The target is the PTS IIA-like nitrogen regulatory protein PtsN from an Alphaproteobacteria bacterium.

Target sequence: MDISDILSPQTVFQRVKTPSKKKLITEIAGFAAGFSGLDADKVFDALWQREKLASTGVGHGIAIPHARMAKLEKTIGLFVHLDEAIDFEAIDSAPVDLVFTLLTPADAGADHLKALARISRLMRNASMCEKLRAANDRSALYALLTEPTAGVHAA

Starting binder, a 63-residue minibinder: MSEEEKFKKMFKALISQAEELIRKRKKGKISEDEFELNMAFIGFKFQYLIEELRAAIERKKKQ

In silico complex, binder last:
């Protein structure tokens, strides 16, 4: 699957300011609700319950919050570049500034894992992350994230 | 802390996360689907850590 299948120009955000992980997830839930018509409190609850199991911070300033949603019909990705990195309880203790959130239908089955795998591969690419951090605006962020070969090494 | 000590700590933390998932699954606190997805995500963290370890080894070879 391609990142363009789950990400929209309307779900990419830049220079977001937030004091904490909980406040960020609250804001992301609001963004998702505004885009999809879902209940913001329900989105927050789903994301926060998943985060409480173990941090979704994967290292080097990257987090991939994710949850299944009962009333969601189509997978949604949201991307946030924070103005200042925040503590995300990541395994390497690095503060997080790149956040790619994934919401999938509750009955998506294997599609949830496939989307997570694709996002994880994108965000493991250090060169891509440097470009994302340097991007001038939301349009540049979206273009970088949705490039056909974004973060993909030759297989 | 040395790079080796940092890697060791991160590996141990990922193992601990996997152990906690196993305990929760045995107690019925998470579903089989939740267990599989969360365990797979721990796998992604391992992949990330292995790539960092490979890069560290390559740096030593160039000394």
């Amino acid at each position: 699957m391609d990142i363009s299948d789950i990400l929209s120009p309307q779900t990419v955000f830049q220079r977001v300011k937030t004091p904490s992980k909980k406040k960020l997830i609250t804001e992301i839930a609001g963004f998702a609700a505004g885009f999809s018509g879902l209940d913001a409190d329900k989105v927050f609850d789903a994301l926060w319950q998943r985060e409480k199991l173990a941090s979704t911070g994967v290292g080097h300033g990257i987090a991939i919050p994710h949850a299944r949603m009962a009333k969601l019909e189509k997978t949604i990705g949201l991307f946030v570049h924070l103005d200042e990195a925040i503590d995300f309880e990541a395994i390497d203790s690095a503060p997080v500034d790149l956040v790619f959130t994934l919401l999938t239908p509750a009955d998506a089955g294997a599609d949830h894992l496939k989307a997570l795998a694709r996002i994880s591969r994108l965000m493991r690419n250090a060169s891509m992350c440097e470009k994302l951090r340097a991007a001038n605006d939301r349009s540049a962020l979206y273009a970088l994230l949705t490039e056909p070969t974004a973060g993909v090494h030759a297989a | 802390m040395s790079e080796e000590e940092k890697f060791k700590k991160m590996f141990k933390a990922l193992i601990s996360q996997a152990e906690e998932l196993i305990r929760k699954r045995k107690k019925g606190k998470i579903s089989e689907d939740e267990f599989e997805l969360n365990m797979a995500f721990i796998g992604f963290k391992f992949q990330y850590l292995i790539e960092e370890l490979r890069a560290a080894i390559e740096r030593k070879k160039k000394q």

Every structure and every effect described here was computed from models of the interface; none was measured in an experiment.

The first mutant carried Asp33 to Glu and Asn38 to Met, both on the binder's second helix. With these two replacements in place, predicted binding to the target was about the same as for the starting design, which was the best design so far. Asp33 had come only marginally near the target's Arg68, whereas Glu33 packed against it and formed a salt bridge. Asn38 had hydrogen-bonded to the target's Arg50; Met38 gave up that bond, kept the packing and added contact with Leu53. A polar contact lost at one site and a charge pair gained at the other may have roughly cancelled. Neither replacement was kept.

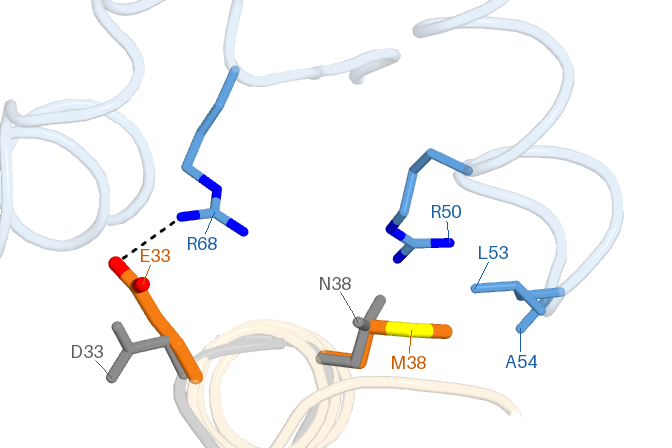
Binder replacements Asn38 to Met and Asp33 to Glu, with target residues Arg50, Leu53, Ala54 and Arg68; old side chains are gray, new ones orange and the target's residues blue. These views use one predicted model apiece and draw its polar contacts as dashes; the text counts only contacts that most of the models share.

The next mutant changed four positions on helix 2: Asp33 to Gln, Leu37 to Asp, Asn38 to Thr and Tyr48 to Leu. The consequence of this set was strengthened binding, by prediction, and all four were carried forward. Gln33 now packed on the target's Arg68, and Asp37 formed a salt bridge with the same arginine while keeping Leu37's contact with His112 but not that with Leu113. Thr38 lost Asn38's hydrogen bond to Arg50 but packed on both Arg50 and Leu53. Leu48 kept Tyr48's contacts with Val58 and Arg124 and gave up those with Gly59 and His60. An acidic side chain facing Arg68 is a plausible contributor, though the four effects cannot be separated.

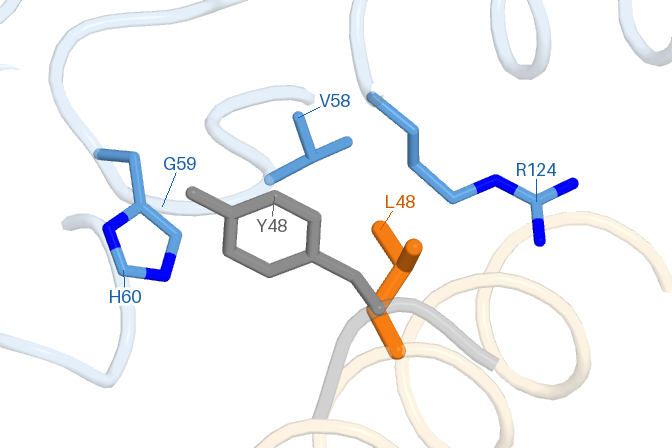
Binder replacement Tyr48 to Leu, with target residues Val58, Gly59, His60 and Arg124.

Thr38 to Glu and Phe41 to Leu followed, again on helix 2. With them, the binder was predicted to grip the target worse than the best design so far, and both were dropped. Glu38 looked attractive by its contacts: it still packed on the target's Arg50 and Leu53, and added a salt bridge to Arg50 and a hydrogen bond to His66. Leu41 still touched Thr56, Val58 and His66, as Phe41 had. Leucine is smaller and lacks the aromatic ring, so it may have filled this site less well. Elsewhere, binder residue Glu52 lost its packing on the target's His60.

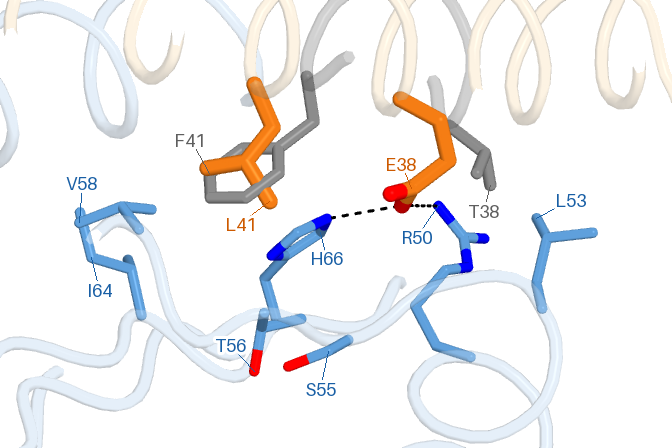
Binder replacements Phe41 to Leu and Thr38 to Glu, with target residues Arg50, Leu53, Ser55, Thr56, Val58, Ile64 and His66.

Then came a mutant with Glu34 to Gln and Phe44 to Leu. The computed verdict on the pair was beneficial, and both replacements joined the best design so far. Position 34 lay at the edge, hardly reaching the target's Leu53 before or after. Phe44 had held no steady contact with the target in the design being changed, while Leu44 packed on Leu116, in a helix of the target. The smaller, flexible leucine may have suited this greasy helical surface better than the ring did, although the pair was not tested apart.

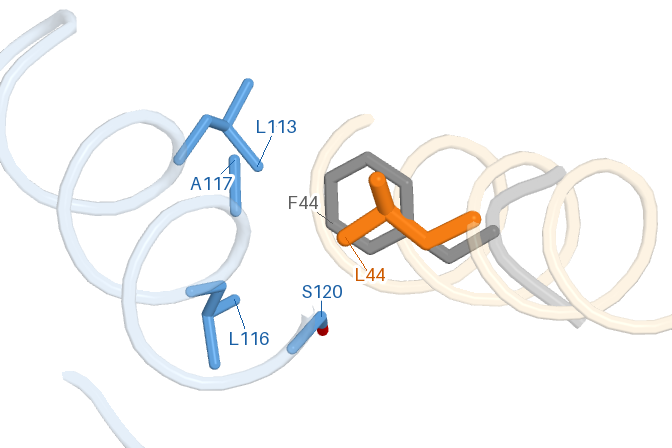
Binder replacement Phe44 to Leu, with target residues Leu113, Leu116, Ala117 and Ser120.

On helix 1, Ala13 was changed to Leu and Lys24 to Tyr. Predicted affinity stood level with that of the best design so far, so neither was adopted. Ala13 already packed on the target's Ile91, and Leu13 did the same. Tyr24 settled against Leu53, where Lys24 had made only fleeting contact. More nonpolar bulk brought no predicted gain here, and the contacts do not say why.

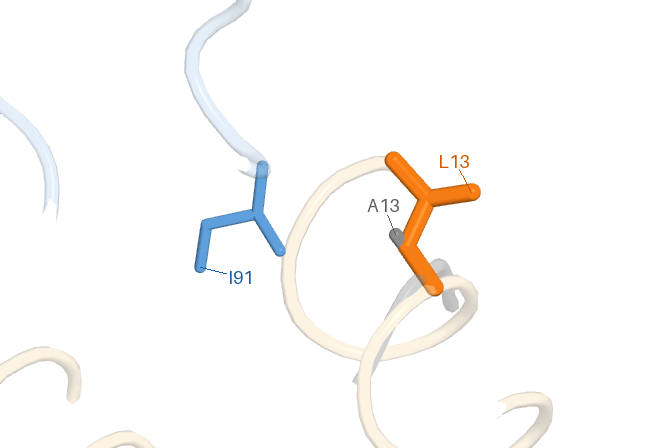
Binder replacement Ala13 to Leu, with target residue Ile91.

A broader mutant combined Leu14 to Phe, Ile30 to Val, Leu44 to Val and Glu51 to Lys. With all four in place, predicted binding was far weaker than for the best design so far, and the set was discarded. Phe14 still packed on the target's Ile91, and Val30 still packed on Leu53. Val44, however, lost the contact with Leu116 and hardly met Ser120. Glu51 had formed a salt bridge with Arg124; Lys51 packed there without one. Placing a positive charge beside an arginine is a likely part of the loss, but the shares of the four cannot be told apart.

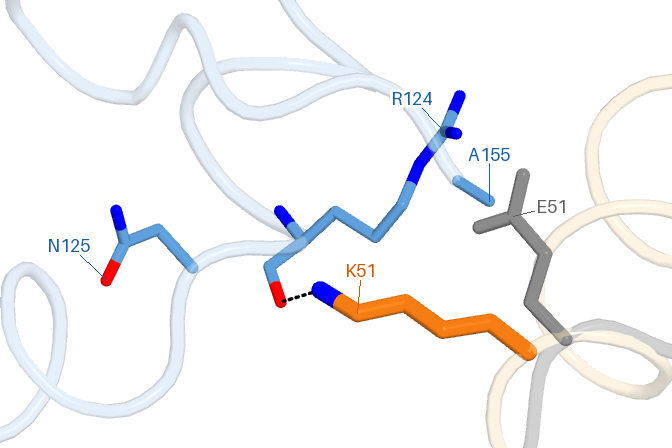
Binder replacement Glu51 to Lys, with target residues Arg124, Asn125 and Ala155.

Two helix 1 replacements came next, Leu14 to Ala and Leu21 to Tyr. Their joint consequence was greatly weakened binding in the prediction, and the best design so far stood unchanged. Leu14 had packed on the target's Ile91, which Ala14 hardly reached. Tyr21 kept Leu21's contact with Leu53. Nearby, Met10 lost its packing on Ile91 and Gln17 its packing on Ala54, while two new hydrogen bonds from binder side chains to the target's backbone did not make up the difference. Alanine is probably too short to cover Ile91 from position 14.

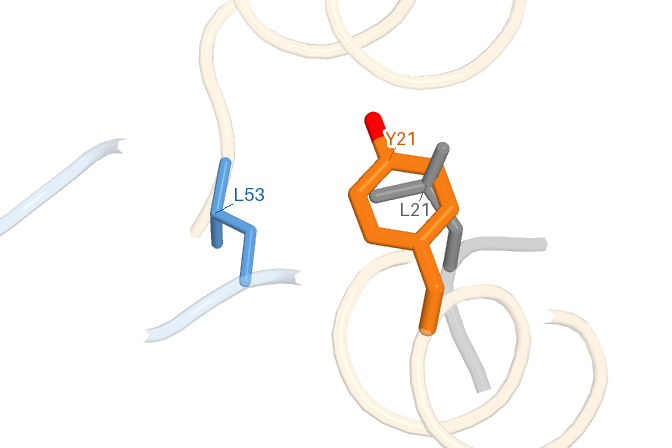
Binder replacement Leu21 to Tyr, with target residue Leu53.

The following mutant had Glu20 to Arg on helix 1 and Lys45 to Asn on helix 2. With these, the binder was predicted to grip the target better, and both were carried forward. Residue 20 had no steady contact with the target in either form. Lys45 had hydrogen-bonded to the backbone of the target's Ser55 and packed on Val58; Asn45 kept the packing and hydrogen-bonded to Arg124 instead. Gln17 took up a hydrogen bond to the Ser55 backbone, and Lys9 gained one to Ser93. A neutral amide should sit more easily beside Arg124 than a positive lysine, though Glu20 to Arg may also have played a part.

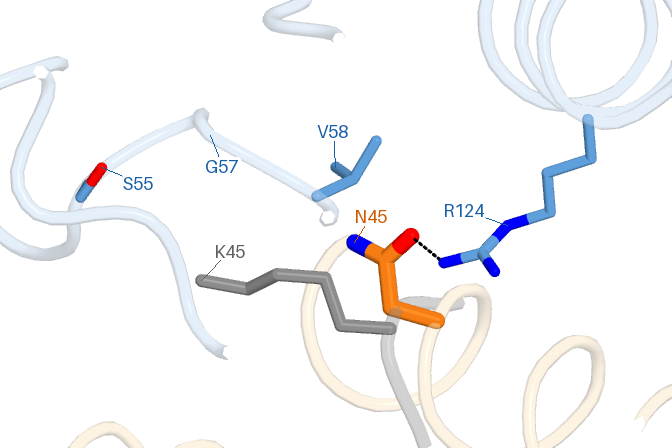
Binder replacement Lys45 to Asn, with target residues Ser55, Gly57, Val58 and Arg124.

Arginine was then placed at two contact positions, Met10 to Arg and Phe41 to Arg. The mutant was judged strongly detrimental in the prediction and was rejected. Met10 had packed on the target's Ile91 and Asp92, and Phe41 on Thr56, Val58, His66 and Leu116. Neither arginine could be placed reliably in the model, so its contacts cannot be described. Putting a charged side chain where Phe41 met Val58 and Leu116 is a likely cost.

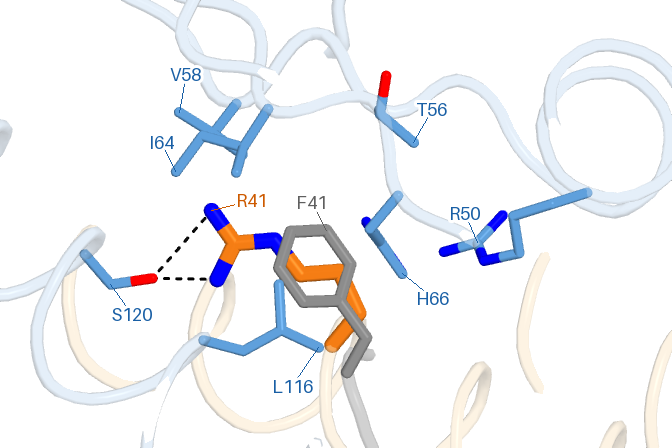
Binder replacement Phe41 to Arg, with target residues Arg50, Thr56, Val58, Ile64, His66, Leu116 and Ser120.

Gln33 to Ala and Phe41 to Leu were tried together on helix 2. Predicted affinity fell far below that of the best design so far, and neither was retained. Ala33 lost Gln33's contact with the target's Arg68. Leu41 held on to His66 alone, losing Thr56, Val58 and Leu116. Other losses followed, including Thr38's packing on Arg50 and Glu52's salt bridge with Arg124. Both new side chains were smaller than the old, which fits the thinner contact.

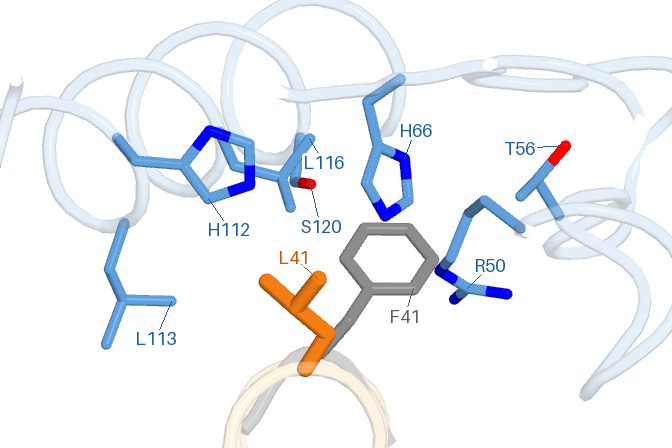
Binder replacement Phe41 to Leu, with target residues Arg50, Thr56, His66, His112, Leu113, Leu116 and Ser120.

Another mutant joined Gln17 to Met, Thr38 to Glu, Leu48 to Trp and Glu52 to Gln. With the four in place, binding was predicted to be weaker than for the best design so far, and they were set aside. Met17 kept the target's Ala54 and reached Ile91, but lost the hydrogen bond to the Ser55 backbone. Glu38 again paired with Arg50 and hydrogen-bonded to His66. Trp48 traded Ser120 and Arg121 for Val58 and His60, keeping Arg124. Gln52 still hydrogen-bonded to His60, but, being neutral, could not keep Glu52's salt bridge with Arg124, a plausible part of the cost.

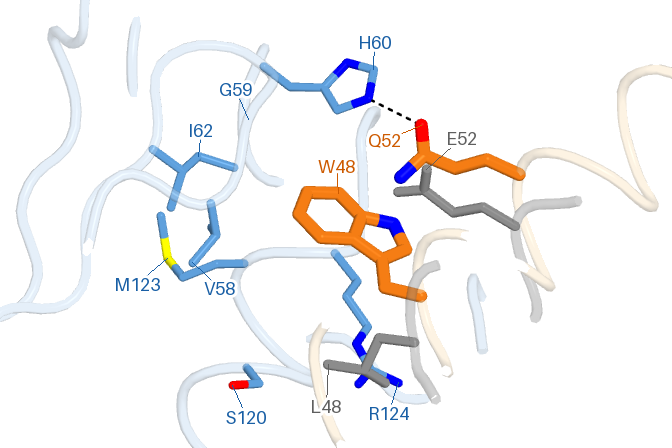
Binder replacements Leu48 to Trp and Glu52 to Gln, with target residues Val58, Gly59, His60, Ile62, Ser120, Met123 and Arg124.

Phe41 to Tyr and Glu52 to Leu made the next pair. The consequence was binding weakened by a large margin, as predicted, and the best design so far was kept. Tyr41 preserved all of Phe41's contacts, reached the target's Ile64 and hydrogen-bonded to the backbone of Thr56. Leu52, by contrast, hardly met His60 and lost both the hydrogen bond there and the salt bridge with Arg124. A nonpolar side chain cannot replace those polar links, which may account for much of the drop.

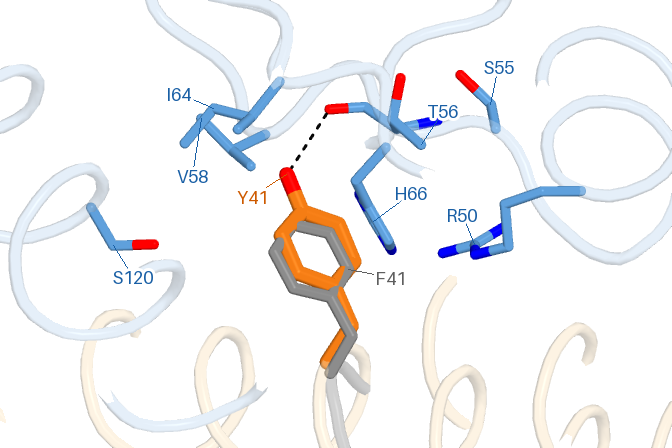
Binder replacement Phe41 to Tyr, with target residues Arg50, Ser55, Thr56, Val58, Ile64, His66 and Ser120.

Met10 to Tyr on helix 1 was combined with Leu44 to Val on helix 2. With this pair, the binder was predicted to grip the target worse, and neither was taken up. Tyr10 kept Met10's packing on the target's Ile91 and Asp92, and added hydrogen bonds to His60 and Asp92. Val44 kept Ala117 but exchanged Leu116 for Leu113, and Glu52 lost its hydrogen bond to His60. Valine's smaller side chain may have covered the target's helix less well.

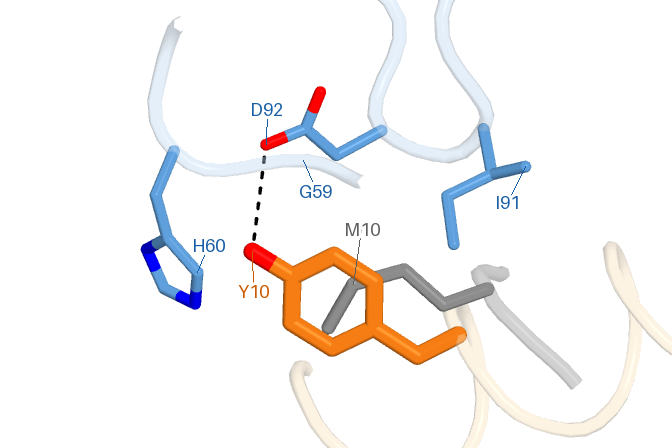
Binder replacement Met10 to Tyr, with target residues Gly59, His60, Ile91 and Asp92.

Asp37 to Lys and Leu44 to Tyr were tested next. The prediction marked the mutant as heavily detrimental, and it was not adopted. Asp37's salt bridge with the target's Arg68 gave way to two positive charges close together. Tyr44 kept Ala117, lost Leu116, and gained packing on Ser120 and a hydrogen bond to Arg121. Repulsion between Lys37 and Arg68 is the simplest explanation, although the change at 44 may have contributed.

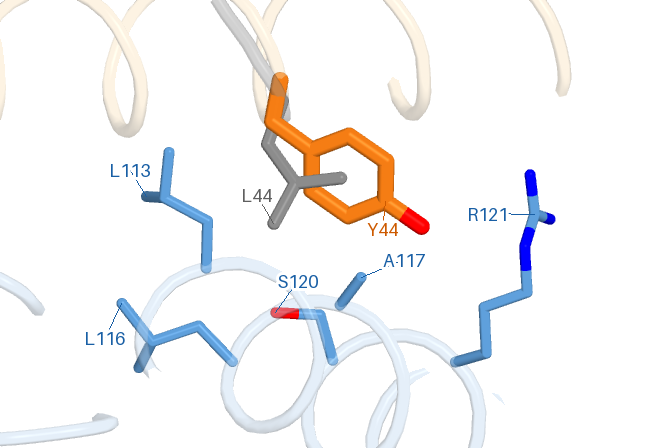
Binder replacement Leu44 to Tyr, with target residues Leu113, Leu116, Ala117, Ser120 and Arg121.

Four replacements then came together: Met10 to Arg, Thr38 to Ser, Gly43 to Leu and Lys60 to Val. Predicted affinity stood below that of the best design so far, and none was kept. Arg10 held the target's Ile91 and Asp92 and hydrogen-bonded to His60, but Glu52 lost its own bond to His60. Ser38 still packed on Arg50 but no longer on Leu53, perhaps because serine lacks threonine's methyl group. Positions 43 and 60 made no steady contact before or after.

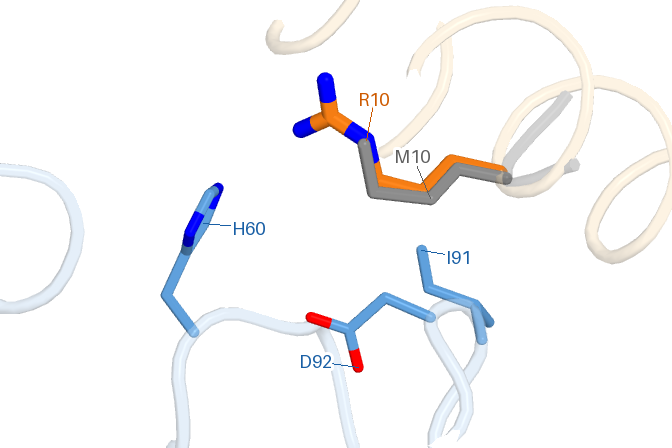
Binder replacement Met10 to Arg, with target residues His60, Ile91 and Asp92.

Met10 to Gln was paired with Gln47 to Val. With both in place, predicted binding was about the same as for the best design so far, which therefore stayed as it was. Gln10 packed on the target's Ile91 and Asp92 just as Met10 had. Gln47 had only grazed Arg121, and Val47 touched nothing steadily, so little changed at the interface.

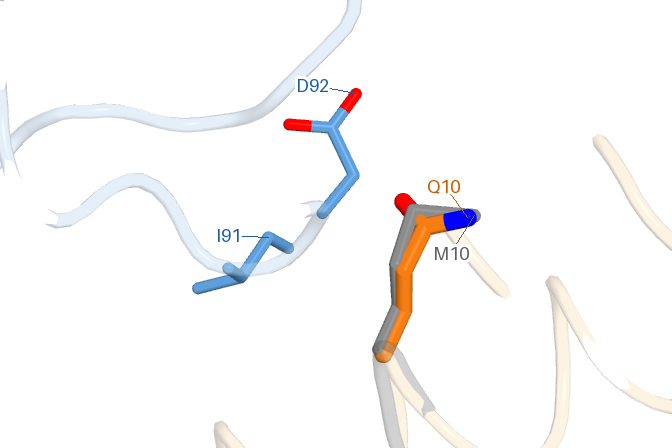
Binder replacement Met10 to Gln, with target residues Ile91 and Asp92.

The best design overall was the mutant that added Glu20 to Arg and Lys45 to Asn to the earlier gains. It was predicted to bind far better than the starting design, and its modelled interface was confident.

Final binder sequence: MSEEEKFKKMFKALISQAERLIRKRKKGKISEQQFEDTMAFIGLNFQLLIEELRAAIERKKKQ

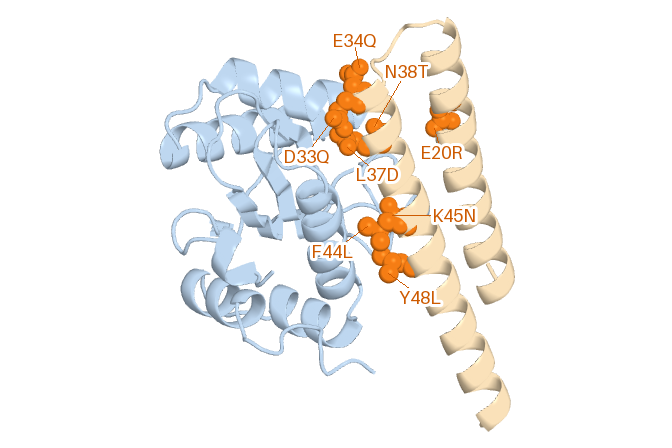
The whole final complex, with the target pale blue, the binder pale orange and the side chains that differ from the starting design shown as orange spheres.

For this target, the predictions favor a nonpolar core flanked by well-matched charges. Position 41 carries much of that core, against the target's Thr56, Val58, His66 and Leu116. Phenylalanine is the choice to keep: mutants with leucine, arginine or tyrosine there all fared worse, though each carried another change. Leucine suits position 44, beside Leu116 and Ala117; mutants with valine or tyrosine fell behind, again in company. Leucine is also the safer choice at 14, over Ile91, while position 10 seems to tolerate glutamine as well as methionine.

Around the core, the target's arginines call for acidic or neutral polar partners. The predictions favor aspartate at 37 and glutamine at 33 facing Arg68, asparagine at 45 near Arg124, and glutamates at 51 and 52, where 52 also serves His60. Lysine at 37 or 51 is best avoided. Threonine looks best at 38; glutamate failed to help in two mutants despite its salt bridge with Arg50, a reminder that an added contact is not always a predicted gain. Because nearly every replacement was tested in company, these preferences are leads to be checked one at a time.